Reading a Protein Interface Through Replacements: A Minibinder Against a DUF1376 Domain-Containing Protein

The target was a DUF1376 domain-containing protein from Bartonella grahamii, with this sequence: MSGTDKMISEQRGGYITLLVCMYDKKAPIKEDFQTLARVCHCSQKKFAAIVEYLTQNNKLLQTDKGLWNARVEKELKEATWHKHREDKENVQ
The binder was a three-helix minibinder of 90 residues, which began as: VKKKLTAAEKFDILELKTQKALLDYYKGKISKKEKKKKLKKIGYKIVKVLIELMKEEGNLSEKEIEERANTIASLFYVLKSPYVKKLLKQ

Structure prediction before any mutation:
Amino acid sequence: MSGTDKMISEQRGGYITLLVCMYDKKAPIKEDFQTLARVCHCSQKKFAAIVEYLTQNNKLLQTDKGLWNARVEKELKEATWHKHREDKENVQ
Amino acid sequence: VKKKLTAAEKFDILELKTQKALLDYYKGKISKKEKKKKLKKIGYKIVKVLIELMKEEGNLSEKEIEERANTIASLFYVLKSPYVKKLLKQ
């Protein structure tokens, strides 16, 4: 079932796993491919290929602090800004 | 234009619902307990769709499908191994 939409089940499983971890941690995920590959039940070589695919398709960012996502960053920053504004109004 | 959603399209919708639930928790709109409840409801659906995708691809053994499905089930607080085994028999 591969085609122009490009993501197979393995890539989707890895993607959703990384997203949940990023939201839970509120920070990039350390690039411990041995551990991450074990969590995803694939080889380290296959996990590295998943990361490469997701990065090439702008689903994932590789940063010096680890694996990240631009949308997660945007959503968390917007949520932090909204909370800050509410706290300021409540203090008044 | 297809009227019926593919498994991939269903997954994409469920992924967005997952992110919304996580973000609602972060924003303080729902409690941690409510986040877990919402993720569990989504989790039953996302595990089913992922198994459908893995079966359609046909490159994994039943054991490999079960292991990957259980990992996702655990992530979404769907902690009952019998659910995944039931889906594999459908």

The site lay mostly on the target's helices. I16, L19, V20, L76 and A79 offered greasy surface, Y15 and Y23 added aromatic rings, and E10, R12, D24, R71 and E75 supplied charge. H41 and C42 sat in a loop nearby. The binder met this surface mainly with helices 1 and 3, while helix 2 reached the target's S9. No laboratory test was done: the structures, and every effect on binding, were computed by a model. In each round, one or more replacements were made in the best design so far, called the baseline.

Round 1 combined L16E and L23I in helix 1, L50Q in helix 2 and T71N in helix 3. The design scored above the baseline and became the new one. L16 had hardly met the target, whereas E16 formed a salt bridge with the target's R71. I23 kept L23's contact with E75 and added Y23. Q50 still packed on S9 and gained an H-bond to its backbone, and N71 exchanged an H-bond to H41 for one to the backbone of V39. The added polar pairing probably helped, but the four effects cannot be separated.

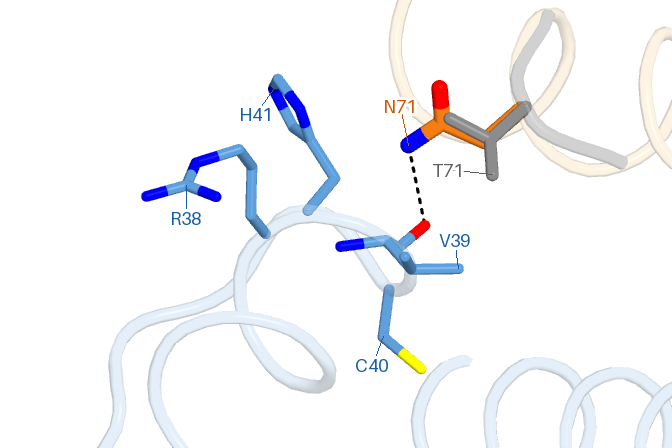
T71N with the target's R38, V39, C40 and H41; the old side chain is gray, the new one orange and the target blue. Here and below, any dashes link polar atoms that lie close in one sampled model; the description keeps to bonds found in a majority of the models.

Round 2 tried I72M in helix 3, near the target's G13 and I16. It scored level with the baseline, which stayed in place. I72 had made only slight contact with the target, and so did M72. Exchanging one greasy side chain for another at the rim of the contact probably changed too little to matter.

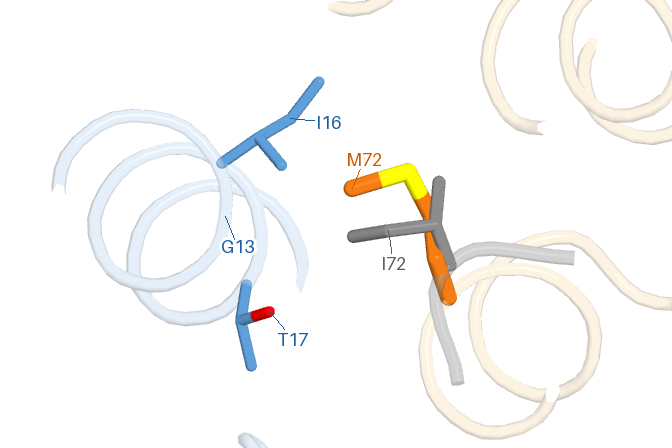
I72M, with the target's G13, I16 and T17.

Round 3 made E15D, E16I and Y26N in helix 1, with N71I in helix 3. The score did not move appreciably, and the baseline was kept. D15 touched Y15, I16 and L19 only lightly, I16 lost the salt bridge with the target's R71, and N26 kept just the packing on L76. Against those losses, I71 packed on V39, C40 and H41. Gains and losses may have cancelled, though the combination cannot show which mattered.

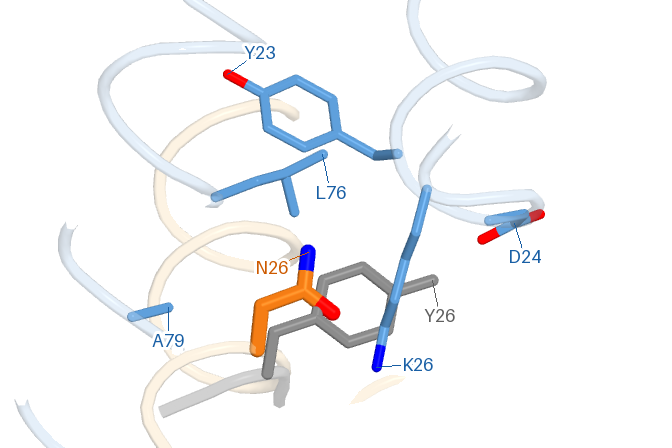
Y26N, with the target's Y23, D24, K26, L76 and A79.

Round 4 changed a single residue, L22F, in the middle of helix 1. This scored above the baseline and was carried forward. L22 had packed on the target's V20 and Y23; F22 kept both and extended to D24, while the binder's F76 also came to pack on V20. The likely reason is size: a broad aromatic ring covered more of this patch than leucine did.

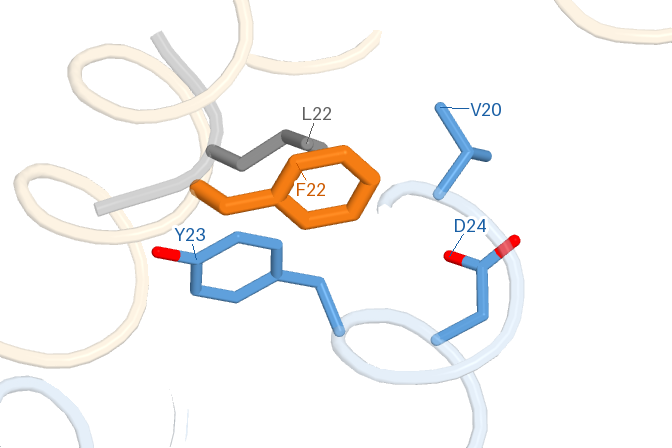
L22F, with the target's V20, Y23 and D24.

Round 5 returned to helix 3 with N71I alone. It was a tie with the baseline, so N71 stayed. The replacement gave up an H-bond to the backbone of V39 but spread its packing from V39 to C40 and H41. Wider greasy contact probably made up for the lost polar one.

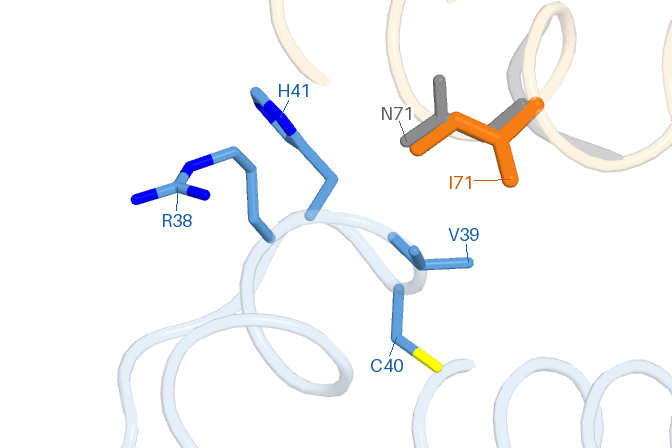
N71I, with the target's R38, V39, C40 and H41.

Round 6 put proline into helix 2 with E57P. The score was about equal to the baseline's, and E57 was retained. E57 had packed on the target's I8 and S9 and formed H-bonds with S9; P57 had no lasting contact with the target. Elsewhere, K35 gained a salt bridge with D24 and I46 packed on I16, which may have offset the loss.

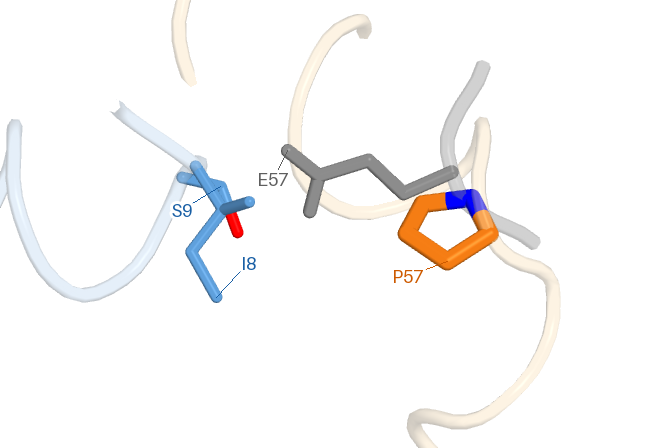
E57P, with the target's I8 and S9.

Round 7 tested F11K, near the start of helix 1. The design scored below the baseline and was dropped. F11 had packed on the target's R12 and I16, but K11 kept only R12, and the neighboring E15 lost its packing on I16 and L19. A charged chain is probably a poor substitute for an aromatic ring beside greasy I16, even though E15 gained a salt bridge with R12.

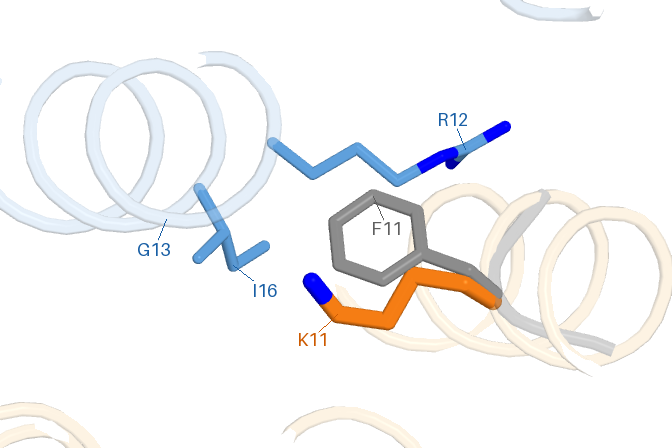
F11K, with the target's R12, G13 and I16.

Round 8 replaced a greasy residue of helix 3 with a polar one, L75Q. There was no real change in score, and L75 was kept. Both side chains packed on the target's T17. That shared contact may explain the tie, since threonine can sit against either kind of side chain.

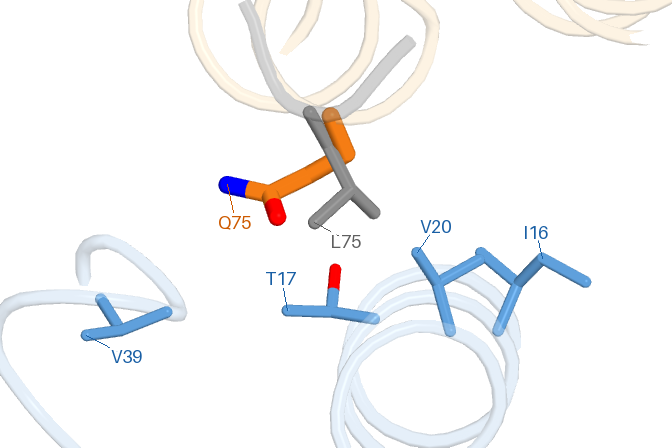
L75Q, with the target's I16, T17, V20 and V39.

Round 9 joined A8L, F22L and I23L in helix 1 to E57K in helix 2. It scored far below the baseline, which was kept. L8 gained packing on R12 and L23 added Y23, but L22 lost V20 and D24, and K57 lost all steady contact with the target. Losing E57's contacts had cost nothing clear in round 6, so that alone is an unlikely cause. The smaller side chain at 22 is a plausible contributor, but the group hides its share.

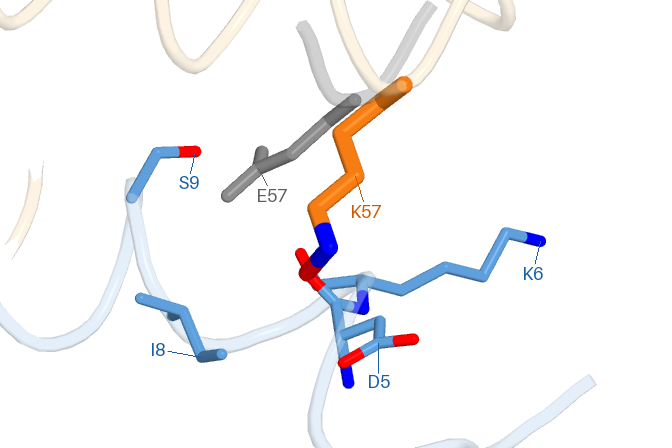
E57K, with the target's D5, K6, I8 and S9.

Round 10 brought together Q19G in helix 1, Q50Y in helix 2, and R68Y and L75A in helix 3. The result scored below the baseline and was not adopted. G19 lost the H-bonds to the target's Y23 and R71, Y68 replaced a salt bridge with E10 by an H-bond, and A75 barely met V20. Y50 did add packing on G13. The losses of side chain and charge probably outweighed that gain, but no single replacement can be blamed.

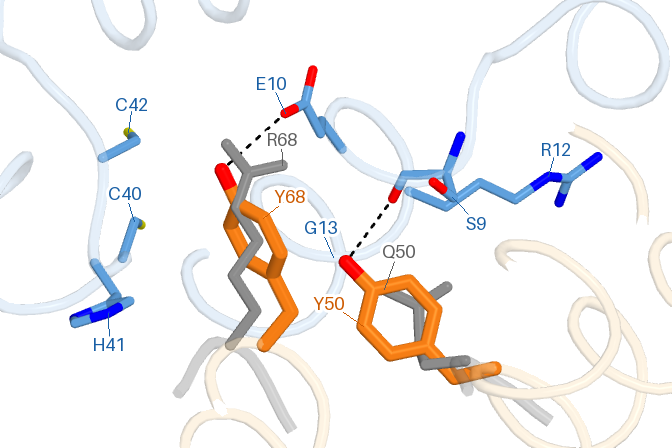
R68Y and Q50Y, with the target's S9, E10, R12, G13, C40, H41 and C42.

Round 11 shortened a side chain at the end of helix 1's contact with K27S. It matched the baseline, and K27 stayed. Both residues packed on the target's A79, a small neighbor that probably asks little of its partner.

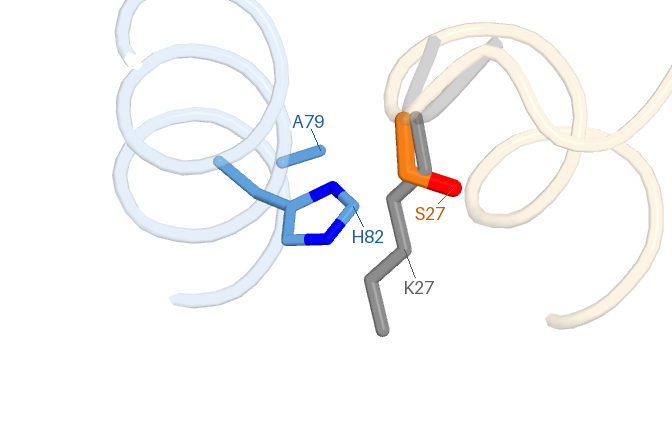
K27S, with the target's A79 and H82.

Round 12 made Q19D and I23A in helix 1, L53I in helix 2 and F76Y in helix 3. The score was again about the same, and the baseline stood. D19 kept an H-bond to the target's Y23 and formed a salt bridge with R71, though E16 lost its own. A23 still packed on E75, I53 settled on S9, and Y76 kept I16 and V20. Most contacts had a replacement, which may be why the score held.

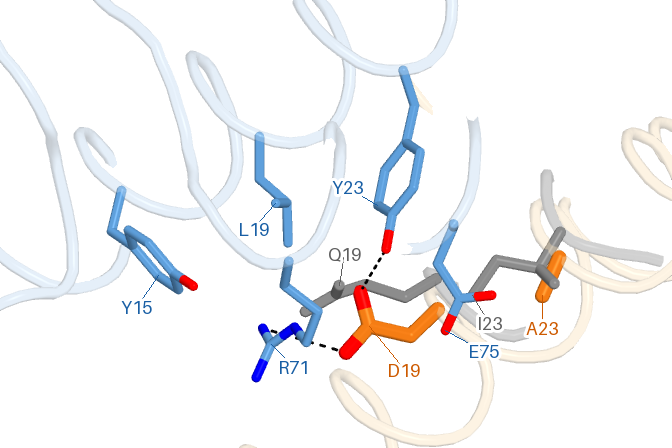
Q19D and I23A, with the target's Y15, L19, Y23, R71 and E75.

Round 13 went back to helix 3 with L75V. It scored above the baseline and became the new one. L75 had packed on the target's T17, while V75 packed on both T17 and V20. A compact greasy side chain probably suited this pocket better than the longer leucine, polar glutamine or small alanine. K35 also gained a salt bridge with D24, and I46 packed on I16.

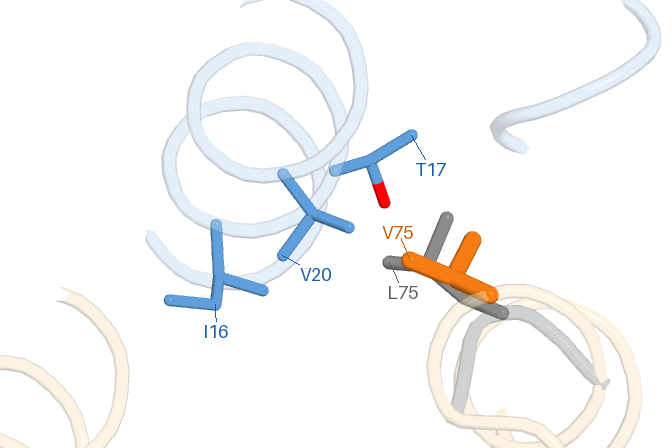
L75V, with the target's I16, T17 and V20.

Round 14 combined F11L and E16D in helix 1 with E67D and N71A in helix 3. This scored below the baseline, which was retained. L11 kept R12 but lost I16, as K11 had. D16 held its salt bridge with R71, D67 lost an H-bond to H41, and A71 lost its H-bond to the backbone of V39. Smaller side chains had probably given up useful contact, but the shares are unknown.

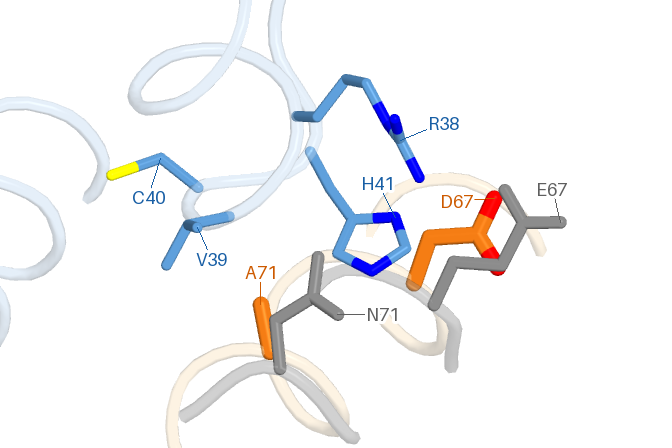
N71A and E67D, with the target's R38, V39, C40 and H41.

Round 15 isolated a charged position of helix 3 with R68L. The design scored below the baseline, so R68 remained. R68 had made a salt bridge with the target's E10 and an H-bond to the backbone of H41; L68 only packed on H41. A greasy side chain cannot answer the negative charge of E10, which is the likeliest reason for the drop.

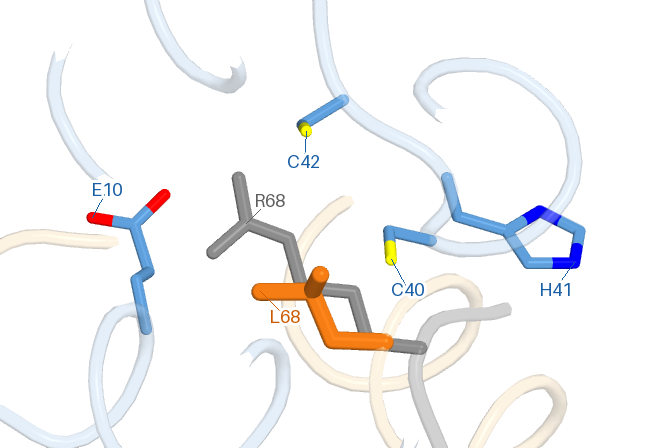
R68L, with the target's E10, C40, H41 and C42.

Round 16 took E16D by itself. It too scored below the baseline and was set aside. D16 kept the salt bridge with the target's R71, so the direct contact does not explain the result. Packing of Q19 on L19 and of Y26 on E75 was lost, but whether that caused the drop is unclear. The same replacement may have contributed to round 14.

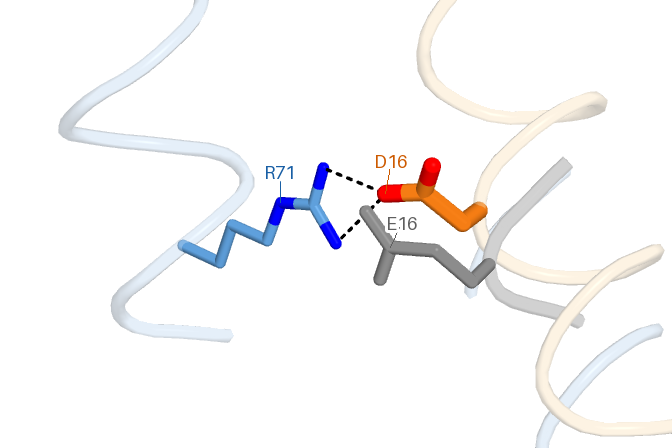
E16D, with the target's R71.

Round 17 removed one hydroxyl group from helix 1 with Y26F. No clear difference in score followed, and Y26 was kept. F26 lost the H-bond to the backbone of Y23 and the packing on E75, but still packed on Y23, K26, L76 and A79. The hydroxyl's H-bond probably added little.

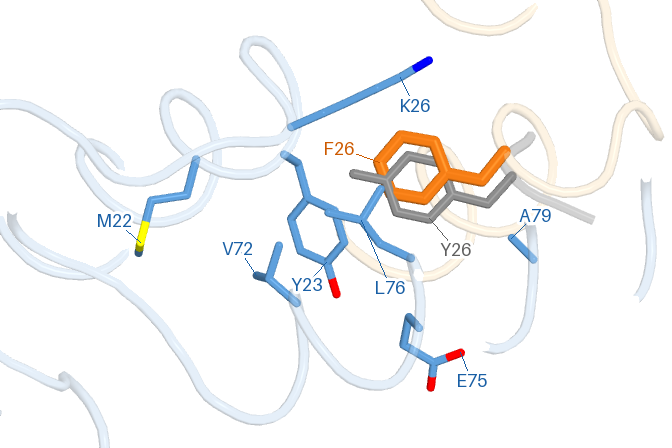
Y26F, with the target's M22, Y23, K26, V72, E75, L76 and A79.

Round 18 placed a large ring near the start of helix 1 with A8Y. It came out even with the baseline, and A8 stayed. A8 had scarcely met the target's R12, while Y8 packed on it. This new contact, at the edge of the site, seems to have been worth little.

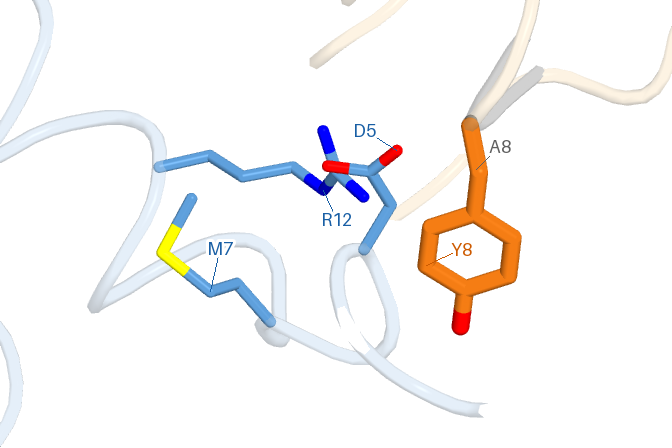
A8Y, with the target's D5, M7 and R12.

Round 19 joined F11D and E15K in helix 1 to R68H and I72M in helix 3. The design scored below the baseline and was not carried forward. D11 gained a salt bridge with the target's R12 but lost I16, K15 placed a positive charge near R12, and H68 lost the salt bridge with E10. M72 packed on G13. The loss at 68 echoes round 15 and may have contributed, but the group leaves this open.

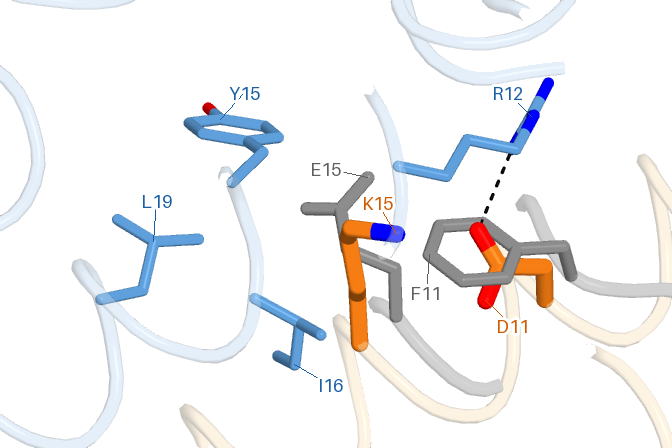
E15K and F11D, with the target's R12, Y15, I16 and L19.

The best design overall was the baseline set in round 13, carrying L16E, L22F, L23I, L50Q, T71N and L75V, and it scored far above the start: VKKKLTAAEKFDILEEKTQKAFIDYYKGKISKKEKKKKLKKIGYKIVKVQIELMKEEGNLSEKEIEERANNIASVFYVLKSPYVKKLLKQ

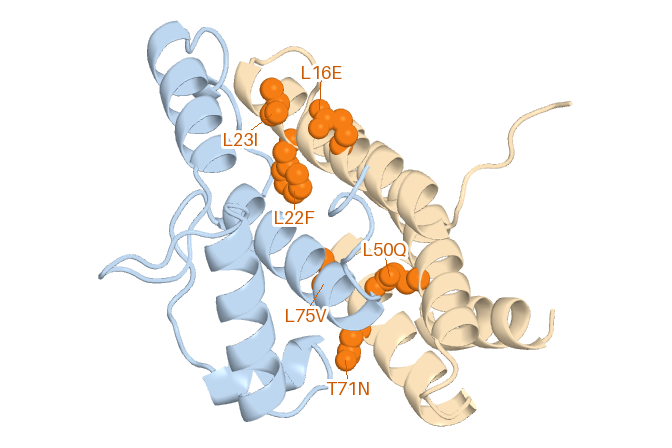
The whole final complex, with the target pale blue, the binder pale orange, and the side chains that differ from the start as orange spheres.

What does this target want from a binder? The predictions favor an aromatic residue at 11, where F11 packed on the target's R12 and I16; lysine alone scored lower, as did the groups containing leucine or aspartate. They favor phenylalanine at 22, against V20, Y23 and D24, and valine at 75, against T17 and V20. At 68 they favor arginine, which pairs with E10: leucine alone scored lower, and so did the groups with tyrosine or histidine.

Position 16 is less settled. Glutamate paired with R71 and aspartate alone scored lower, yet isoleucine was tolerated within a group. Other positions looked forgiving: 8 accepted tyrosine, 26 phenylalanine, 27 serine, 57 proline, 71 isoleucine and 72 methionine, each tested alone without a clear change.

The things to avoid are losing the greasy contact with I16 at 11, or the positive charge facing E10 at 68. Shrinking the side chain at 22 also looks risky, though that was tried only within a group. A new contact at the edge, as at 8, is not by itself a reason to expect tighter binding.